Antibody edits at a helical patch of a stress-response barrel protein

A phenylalanine sat on a helix of our target, the stress-response A/B barrel domain-containing protein, with an aspartate to one side and a glutamate and a pair of lysines to the other. Facing it was an antibody Fv. Every structure here was predicted, and every effect on binding was inferred from those models, with nothing measured.

The target sequence: MIRHTVLFKFKPDFPAADRAAWIQGLNRMEGNIPGLLSLTHGPDVLRQDRSFDYAIVADFNAVEDIDVYNFHPLHEPLKKYSFPNSEQIVAVDFTL

The starting antibody: VH: QITLKESGPTLVKPTQTLTLTCTVSGFSVRSDHIHWIRQPPGKALEWLGVILIYGSKYYNAAFMSRLTITKDNSKNQVVLTMNNMDPVDTATYYCARLREWVYYFDYWGQGTLVTVSS VL: DIQMTQSPSSLSASVGDRVTITCKASQDIYPFVAWYQQKPGKAPKLLIYDASKRFTGVPDRFSGSGYGTDFTFTISSLQPEDIATYFCQQLRGGRATFGQGTKLEIK

Predicted complex (target, then binder):
């Protein structure tokens, strides 16, 4: 089992409507992608100097399922919101 | 610093199997996707397929019956095998890198011309 | 499969001219189009990604625009070294397709 953890630091001008559409798209993925066992996401609550703005934590049955997820029709269109509106995106993939 | 190099035969007879190796340096095939693309002389680029970071493979439907892509993470190599070569398969063959999270090939090999003739 | 229809197939222009090349995708690819330059006997070189972003080291005269299905590539002031074939590419779903190419010549 693999945990895929992604952290986002947003640009200051990320439009609120686009961010809301992005979050709605994240909610549509849970339970609807082969090999995706769970998906949790949310904003940072502590807002420290080292804090990023938002996290996605997804668990997969196997590493190959990350390839499927990355190019899946429910996930791929969400990059139109996150990629141009993020200052930084970082990820860690580790075995449970 | 980042390089991709295609190696293998430059002349193949009809019906023979082509095997090409893409050797990469400056990054790992564990970290990035490797695509194979070809270009017949004077014609457009044709995508052949990809081996993804975790080993998943996508092939162009026109070639999938005779195409195999594999990789060896320890050698930093990706191998293209294409069965039953025909003169229409004469082309320059490229490997190219797709980094995770992007939709463009940032680095290409220099290409190798493969001629299929008796 | 997503088809990329590029036009024109060839173009002849003078140094200093503005050159425009278009690509139409058969399906929505958002801004995720790339534009390449290819000189004879050489591998393609990336110029523009995500429709409008210049790759590192690409001169300011190269630009791109578009979203969805209709994309435009522009050279604002053609230079002699810009003689090449130019083509667009999409990569939705991890499966690439390329435009047919535009051969650019200088009068």
């Amino acid at each position: 089992m693999i945990r895929h953890t992604v952290l986002f630091k947003f640009k200051p001008d990320f439009p609120a409507a686009d961010r809301a559409a992005w979050i709605q798209g994240l909610n549509r993925m849970e339970g609807n992608i082969p090999g995706l066992l769970s998906l949790t996401h949310g904003p940072d609550v502590l807002r420290q100097d080292r804090s990023f703005d938002y996290a996605i934590v997804a668990d997969f049955n196997a590493v190959e399922d990350i390839d499927v997820y990355n190019f899946h029709p429910l996930h791929e269109p969400l990059k139109k919101y996150s990629f141009p509106n993020s200052e930084q995106i970082v990820a860690v993939d580790f075995t449970l | 610093q980042i390089t991709l190099k295609e190696s293998g035969p430059t002349l193949v007879k009809p019906t023979q199997t082509l095997t090409l190796t893409c050797t990469v340096s400056g990054f790992s095939v564990r970290s990035d996707h490797i695509h194979w693309i070809r270009q017949p002389p004077g014609k457009a680029l044709e995508w052949l397929g990809v081996i993804l970071i975790y080993g998943s493979k996508y092939y162009n439907a026109a070639f999938m019956s005779r195409l195999t892509i594999t990789k060896d993470n320890s050698k930093n190599q990706v191998v293209l095998t294409m069965n039953n070569m025909d003169p229409v398969d004469t082309a320059t063959y490229y490997c190219a890198r797709l980094r995770e999270w992007v939709y463009y090939f940032d680095y290409w090999g220099q290409g190798t011309l493969v001629t299929v003739s008796s | 499969d997503i088809q990329m229809t590029q036009s024109p197939s060839s173009l002849s222009a003078s140094v200093g001219d503005r050159v425009t090349i278009t690509c139409k995708a058969s399906q929505d690819i958002y801004p995720f189009v790339a534009w390449y330059q290819q000189k004879p006997g050489k591998a393609p070189k990336l110029l523009i990604y995500d429709a409008s972003k210049r790759f590192t080291g690409v001169p300011d005269r190269f630009s791109g625009s578009g979203y969805g299905t209709d994309f435009t590539f522009t050279i604002s002031s053609l230079q002699p070294e810009d003689i090449a074939t130019y083509f667009c590419q999409q990569l939705r779903g991890g499966r690439a397709t390329f435009g047919q190419g535009t051969k650019l010549e200088i009068k």

Numbering is sequential along each chain. H: and L: mark the antibody's heavy and light chains, and target residues have no prefix.

At the outset, H:H33 and H:L52 rested on that phenylalanine, F71, while H:Y54 and H:S56 hydrogen-bonded to D67. H:Y103 reached E76 and K79, and the light chain met E76, P77 and K80. Each step was made on, and compared with, the best design so far, which we'll call the parent sequence.

We began with H:L52->G, which ranked far worse. The leucine had lain against D67 and F71, and the variant could not be placed reliably on the target. Glycine probably removed a nonpolar support and may have loosened CDR-H2.

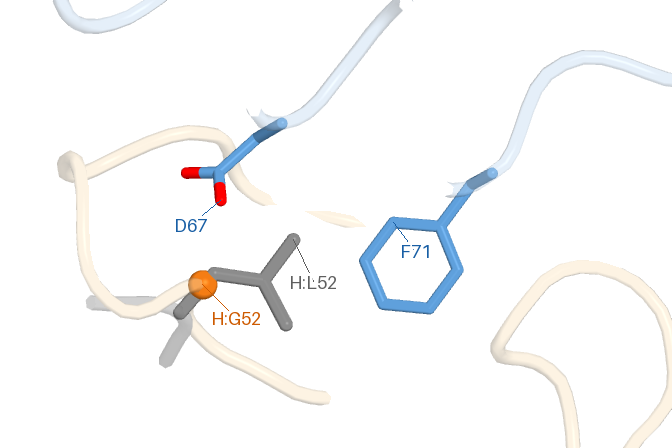
H:L52->G beside D67 and F71, with the old side chain in gray, the new in orange and target residues in blue. Throughout, dashed lines are the polar contacts of just the one model drawn; the text goes by what most predictions agree on, which may be fewer bonds.

With H:Y54->R/H:W101->N, the modelled interface improved, and this became the parent sequence. Arginine kept tyrosine's contacts with V63, I66 and D67 and added a salt bridge to D67. Asparagine stayed against F83, as tryptophan had, and gained a hydrogen bond to K79. These gains apparently outweighed H:S56 letting go of D67 and the acidic H:E100 coming near it, though this step could not apportion the credit.

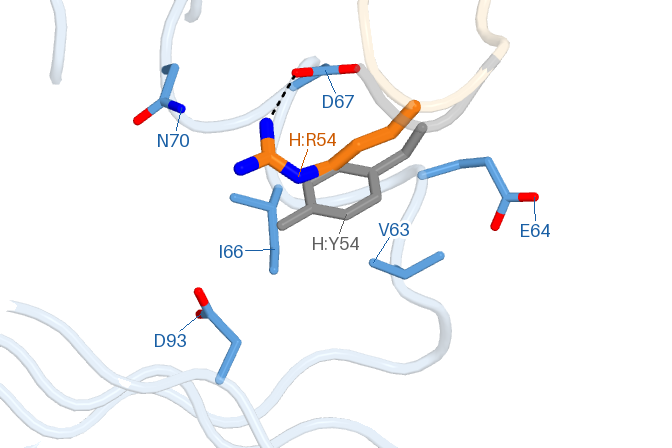
H:Y54->R with V63, I66, D67 and neighbouring target residues.

Next, H:H33->Y/H:I34->V ranked worse. Tyrosine kept histidine's contact with F71 and added a hydrogen bond to D67, while neither residue at H:34 steadily touched the target. The contacts did not explain the decline.

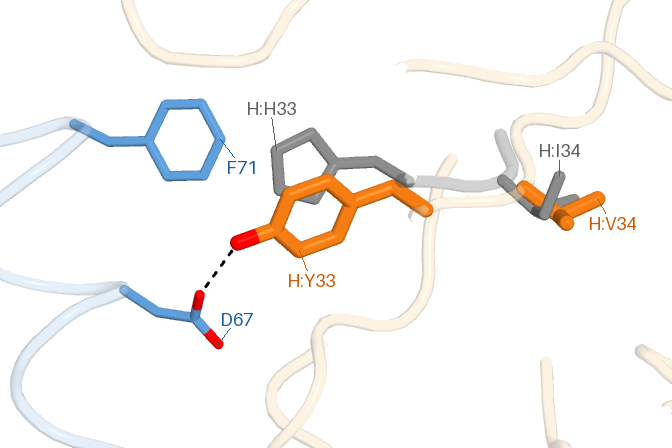
H:H33->Y/H:I34->V with D67 and F71.

H:Y103->N/L:R92->K was expected to hurt. The tyrosine had hydrogen-bonded to E76 and K79, whereas the shorter asparagine only grazed E76. L:92 was peripheral before and after, so lost reach at H:103 seemed the likelier cause, although the edits were not separated.

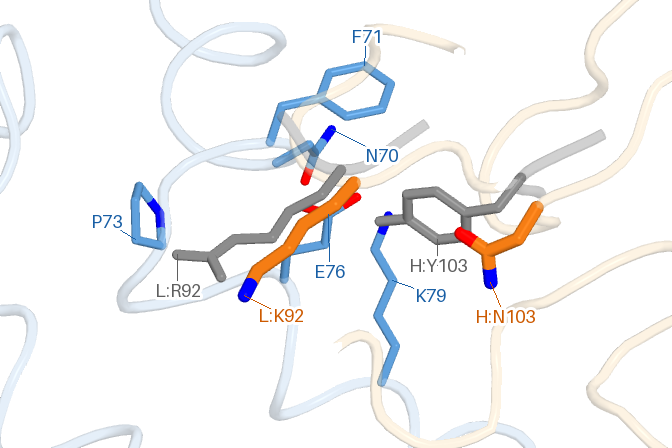
H:Y103->N/L:R92->K near P73, E76 and K79.

L:P31->Y ranked better and was carried forward. Proline had made no steady contact, but tyrosine lay against K80, and neighbouring L:F32 picked up E76. An aromatic ring can cover the hydrocarbon stem of a lysine, which may explain the gain.

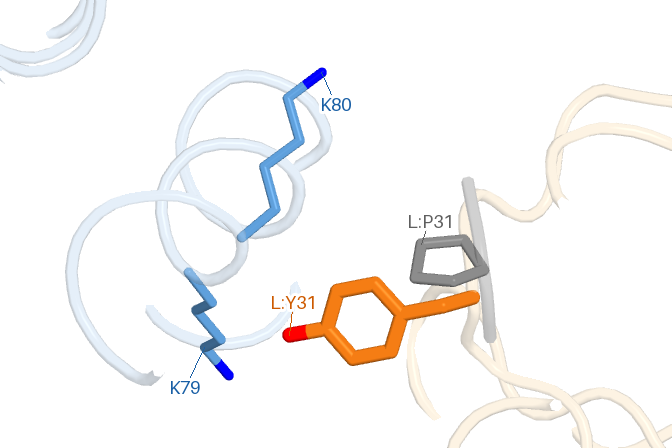
L:P31->Y beside K79 and K80.

Under H:Y103->Q/L:R92->K, the modelled interface deteriorated. Glutamine is longer than asparagine, yet it only brushed E76 and K79, losing tyrosine's hydrogen bonds and packing. L:92 remained at the edge of E76. Because the same lysine edit came along again, its share stayed unknown.

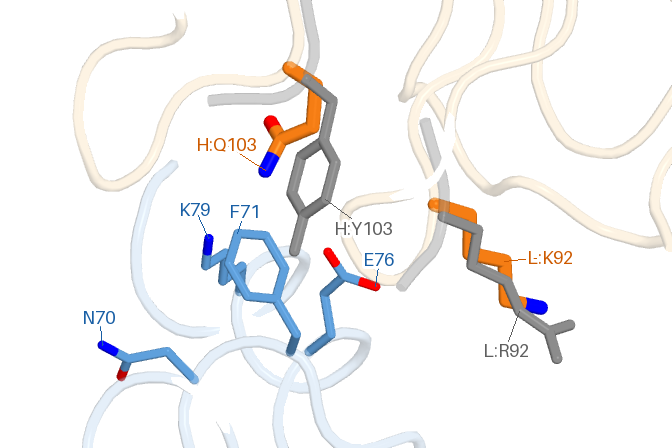
H:Y103->Q/L:R92->K with E76 and K79.

Then came L:F32->R, which ranked far worse. The ring had leaned on E76, and no dependable binding arrangement emerged with arginine. A positive charge might seem suited to glutamate, but nearby K79 and K80 could have repelled it.

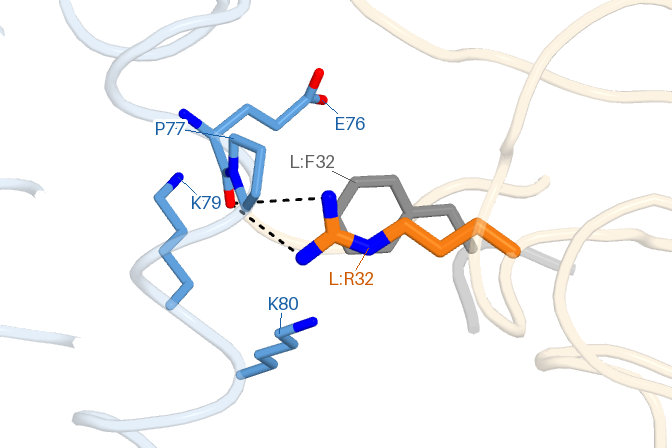
L:F32->R among E76, P77, K79 and K80.

H:E100->L/H:Y103->W was expected to hurt badly. The glutamate, although close to the like charge of D67, had hydrogen-bonded to N70, and the tyrosine to E76 and K79. The variant's position was too uncertain to interpret. Lost polar groups or tryptophan's bulk could have been responsible.

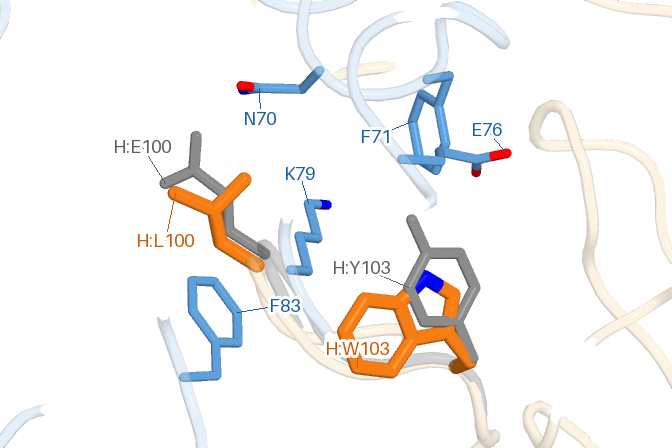
H:E100->L/H:Y103->W laid onto the parent sequence's pose, near N70, E76 and K79.

The reversal H:R54->Y ranked about the same, so arginine stayed. Tyrosine covered the same V63, I66 and D67 patch without the salt bridge. In apparent compensation, the backbones of H:G55 and H:S56 bonded to D67, and H:E100 no longer crowded that charge. This hinted that H:N101 had supplied much of the earlier paired gain.

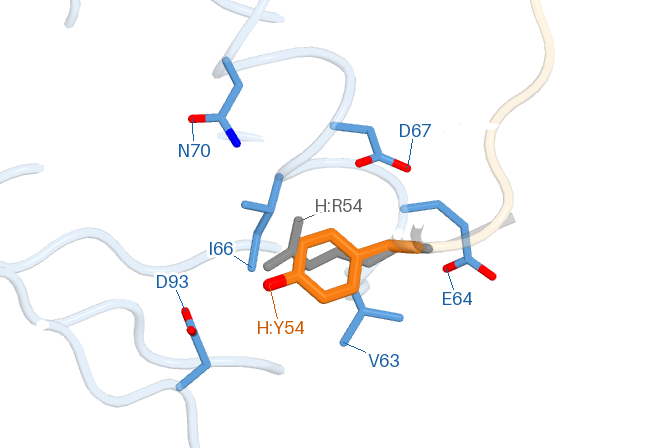
H:R54->Y with V63, I66 and D67.

H:L52->F made little difference to the ranking and was not kept. Phenylalanine sat on D67 and F71 as leucine had, and H:S56 regained D67. Together with the glycine result, this suggested a need for hydrophobic bulk, with some freedom of shape.

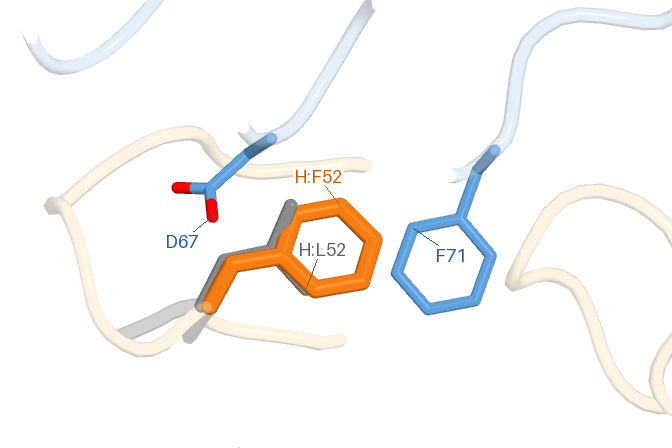
H:L52->F against D67 and F71.

H:Y58->K was expected to be neutral, and the parent sequence stood. Tyrosine had skimmed D67, V68 and F71. Lysine settled more closely on F71, presumably through its hydrocarbon stem, without evident benefit.

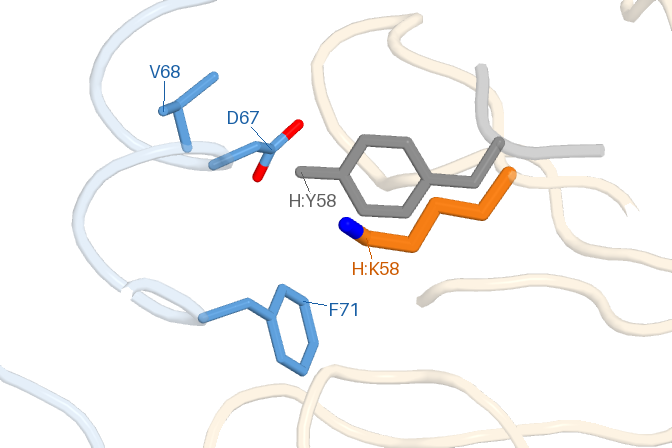
H:Y58->K near D67, V68 and F71.

With H:N101->R/H:Y103->P, the modelled interface deteriorated sharply, leaving no trustworthy placement. Both original residues had hydrogen-bonded to K79, with asparagine also touching F83 and tyrosine holding E76. Arginine may have been repelled by K79, while proline lacks tyrosine's hydroxyl and could have distorted CDR-H3.

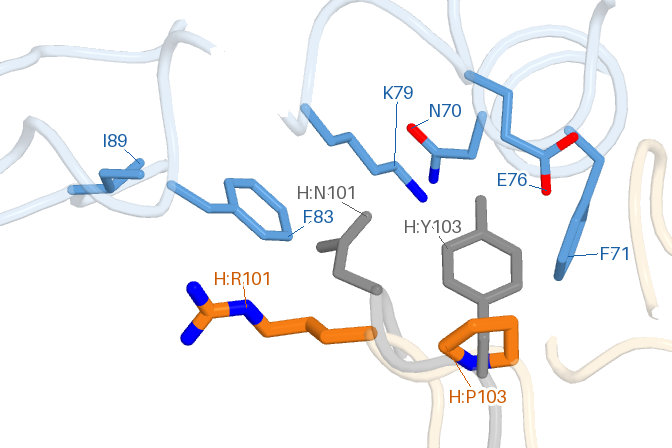
H:N101->R/H:Y103->P with E76, K79 and F83.

H:H33->W/H:I53->R ranked worse. Tryptophan met F71 just as histidine had, and arginine lost only isoleucine's faint touch on D67, so the contacts offered little explanation. Both larger rings at H:33 had now accompanied a decline, though neither was tested alone.

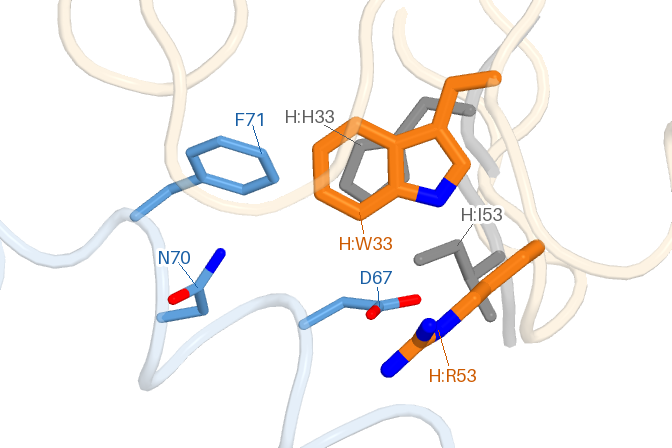
H:H33->W/H:I53->R near D67, N70 and F71.

L:F32->W improved the modelled interface and joined the parent sequence. Where phenylalanine had rested on E76, tryptophan spanned E76, K79 and K80. Around it, L:Y30 gained K80, L:Y31 reached P84, and L:R92 formed a salt bridge with E76. The broader ring seemed to fit the surface made by these long side chains.

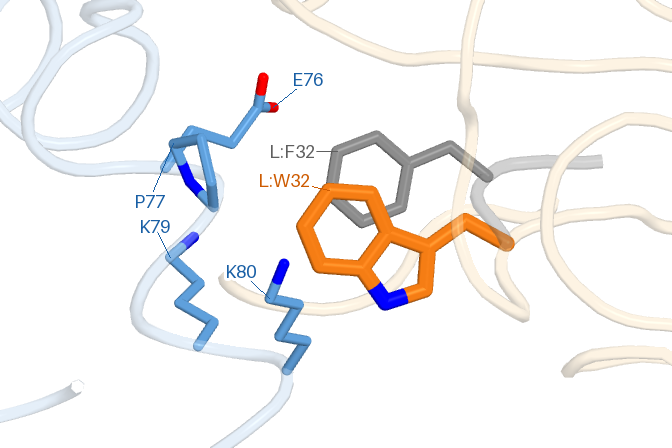
L:F32->W among E76, P77, K79 and K80.

H:R54->Y/H:S56->V was expected to help, and both edits were kept. Serine had hardly reached E64 and V68, whereas valine nestled against them and D67, bonding to D67 through its backbone, as H:G55 now did. Tyrosine gave up the salt bridge but kept the other contacts, and H:E100 was no longer close to D67. Since H:R54->Y alone had been neutral in an earlier parent sequence, valine probably made the difference.

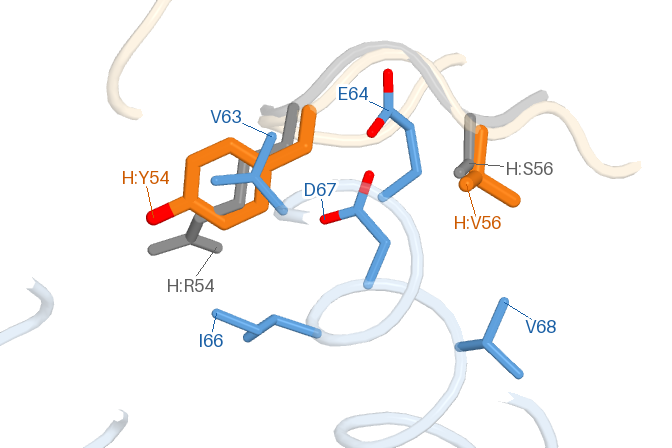
H:R54->Y/H:S56->V with V63, E64, I66, D67 and V68.

L:G94->S ranked worse. Glycine had only grazed F71 and E76. Serine pressed on F71, but H:Y58 lost its contact with that ring, perhaps an unfavourable trade. The loop may also have needed glycine's flexibility.

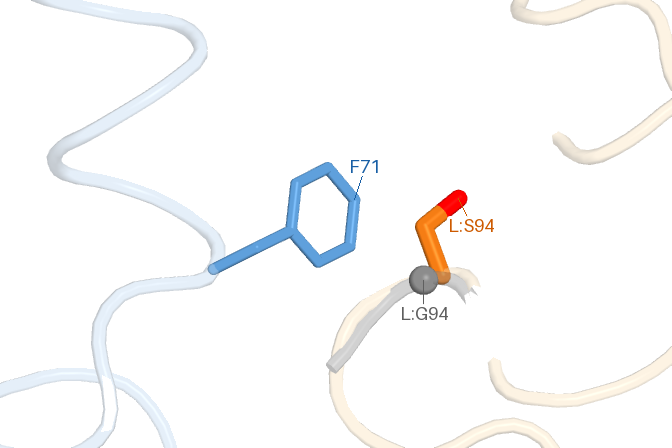
L:G94->S beside F71.

After L:W32->R, the modelled interface deteriorated greatly. The ring spanning E76, K79 and K80 was gone, and the antibody again had no reliable position. As before, lost aromatic surface and positive charge beside the lysines were plausible causes.

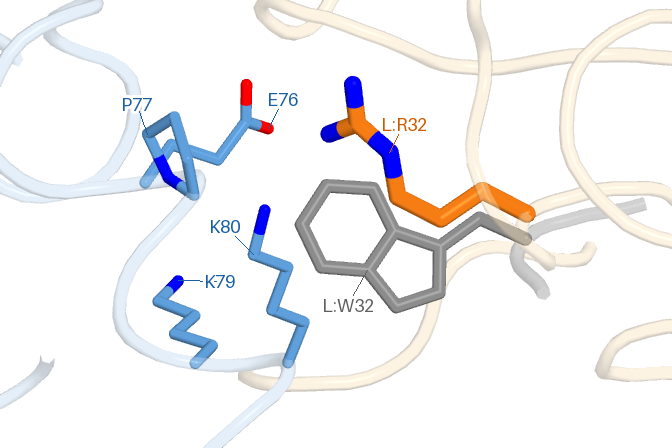
L:W32->R among E76, P77, K79 and K80.

H:L98->F/L:R92->Y was expected to hurt. Glancing contacts became closer ones, with phenylalanine on F71 and tyrosine on E76. That added packing did not account for the outcome, and neither edit could be singled out.

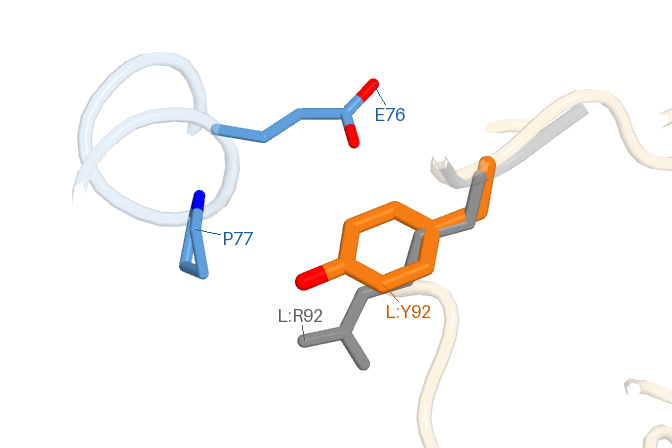
L:R92->Y beside E76 and P77.

The best design overall therefore carried H:S56->V/H:W101->N/L:P31->Y/L:F32->W, with H:54 back at its original tyrosine. It ranked far better than the start, and its interface was predicted with confidence.

Its sequence: VH: QITLKESGPTLVKPTQTLTLTCTVSGFSVRSDHIHWIRQPPGKALEWLGVILIYGVKYYNAAFMSRLTITKDNSKNQVVLTMNNMDPVDTATYYCARLRENVYYFDYWGQGTLVTVSS VL: DIQMTQSPSSLSASVGDRVTITCKASQDIYYWVAWYQQKPGKAPKLLIYDASKRFTGVPDRFSGSGYGTDFTFTISSLQPEDIATYFCQQLRGGRATFGQGTKLEIK

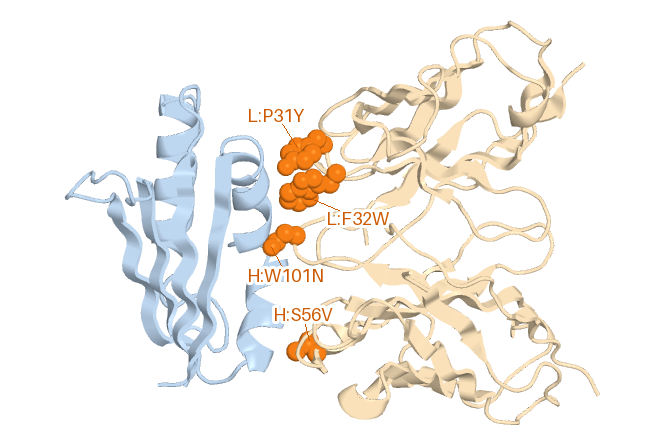
The whole final complex, with the target in pale blue, the antibody in pale orange and side chains that differ from the start as orange spheres.

So what did this target want from a binder? Around F71, the predictions favoured a hydrophobic side chain at H:52, either leucine or phenylalanine, flanked by histidine at H:33 and tyrosine or lysine at H:58. Along V63 to V68, they favoured tyrosine or arginine at H:54 and a small nonpolar valine at H:56, with the loop's backbone hydrogen-bonding to D67.

From E76 to P84, they favoured aromatic rings at L:30, L:31 and especially L:32, where tryptophan did best. Polar partners completed that side, with asparagine at H:101 for K79, and tyrosine at H:103 and the backbone of L:G93 for E76.

The predictions argued against glycine at H:52, arginine at L:32 and serine at L:94. On the less direct evidence of paired edits, they also discouraged replacing H:Y103 or enlarging H:H33. Extra contact alone did not ensure a better rank, and much of this charged site seemed best served by uncharged side chains that fitted its shape.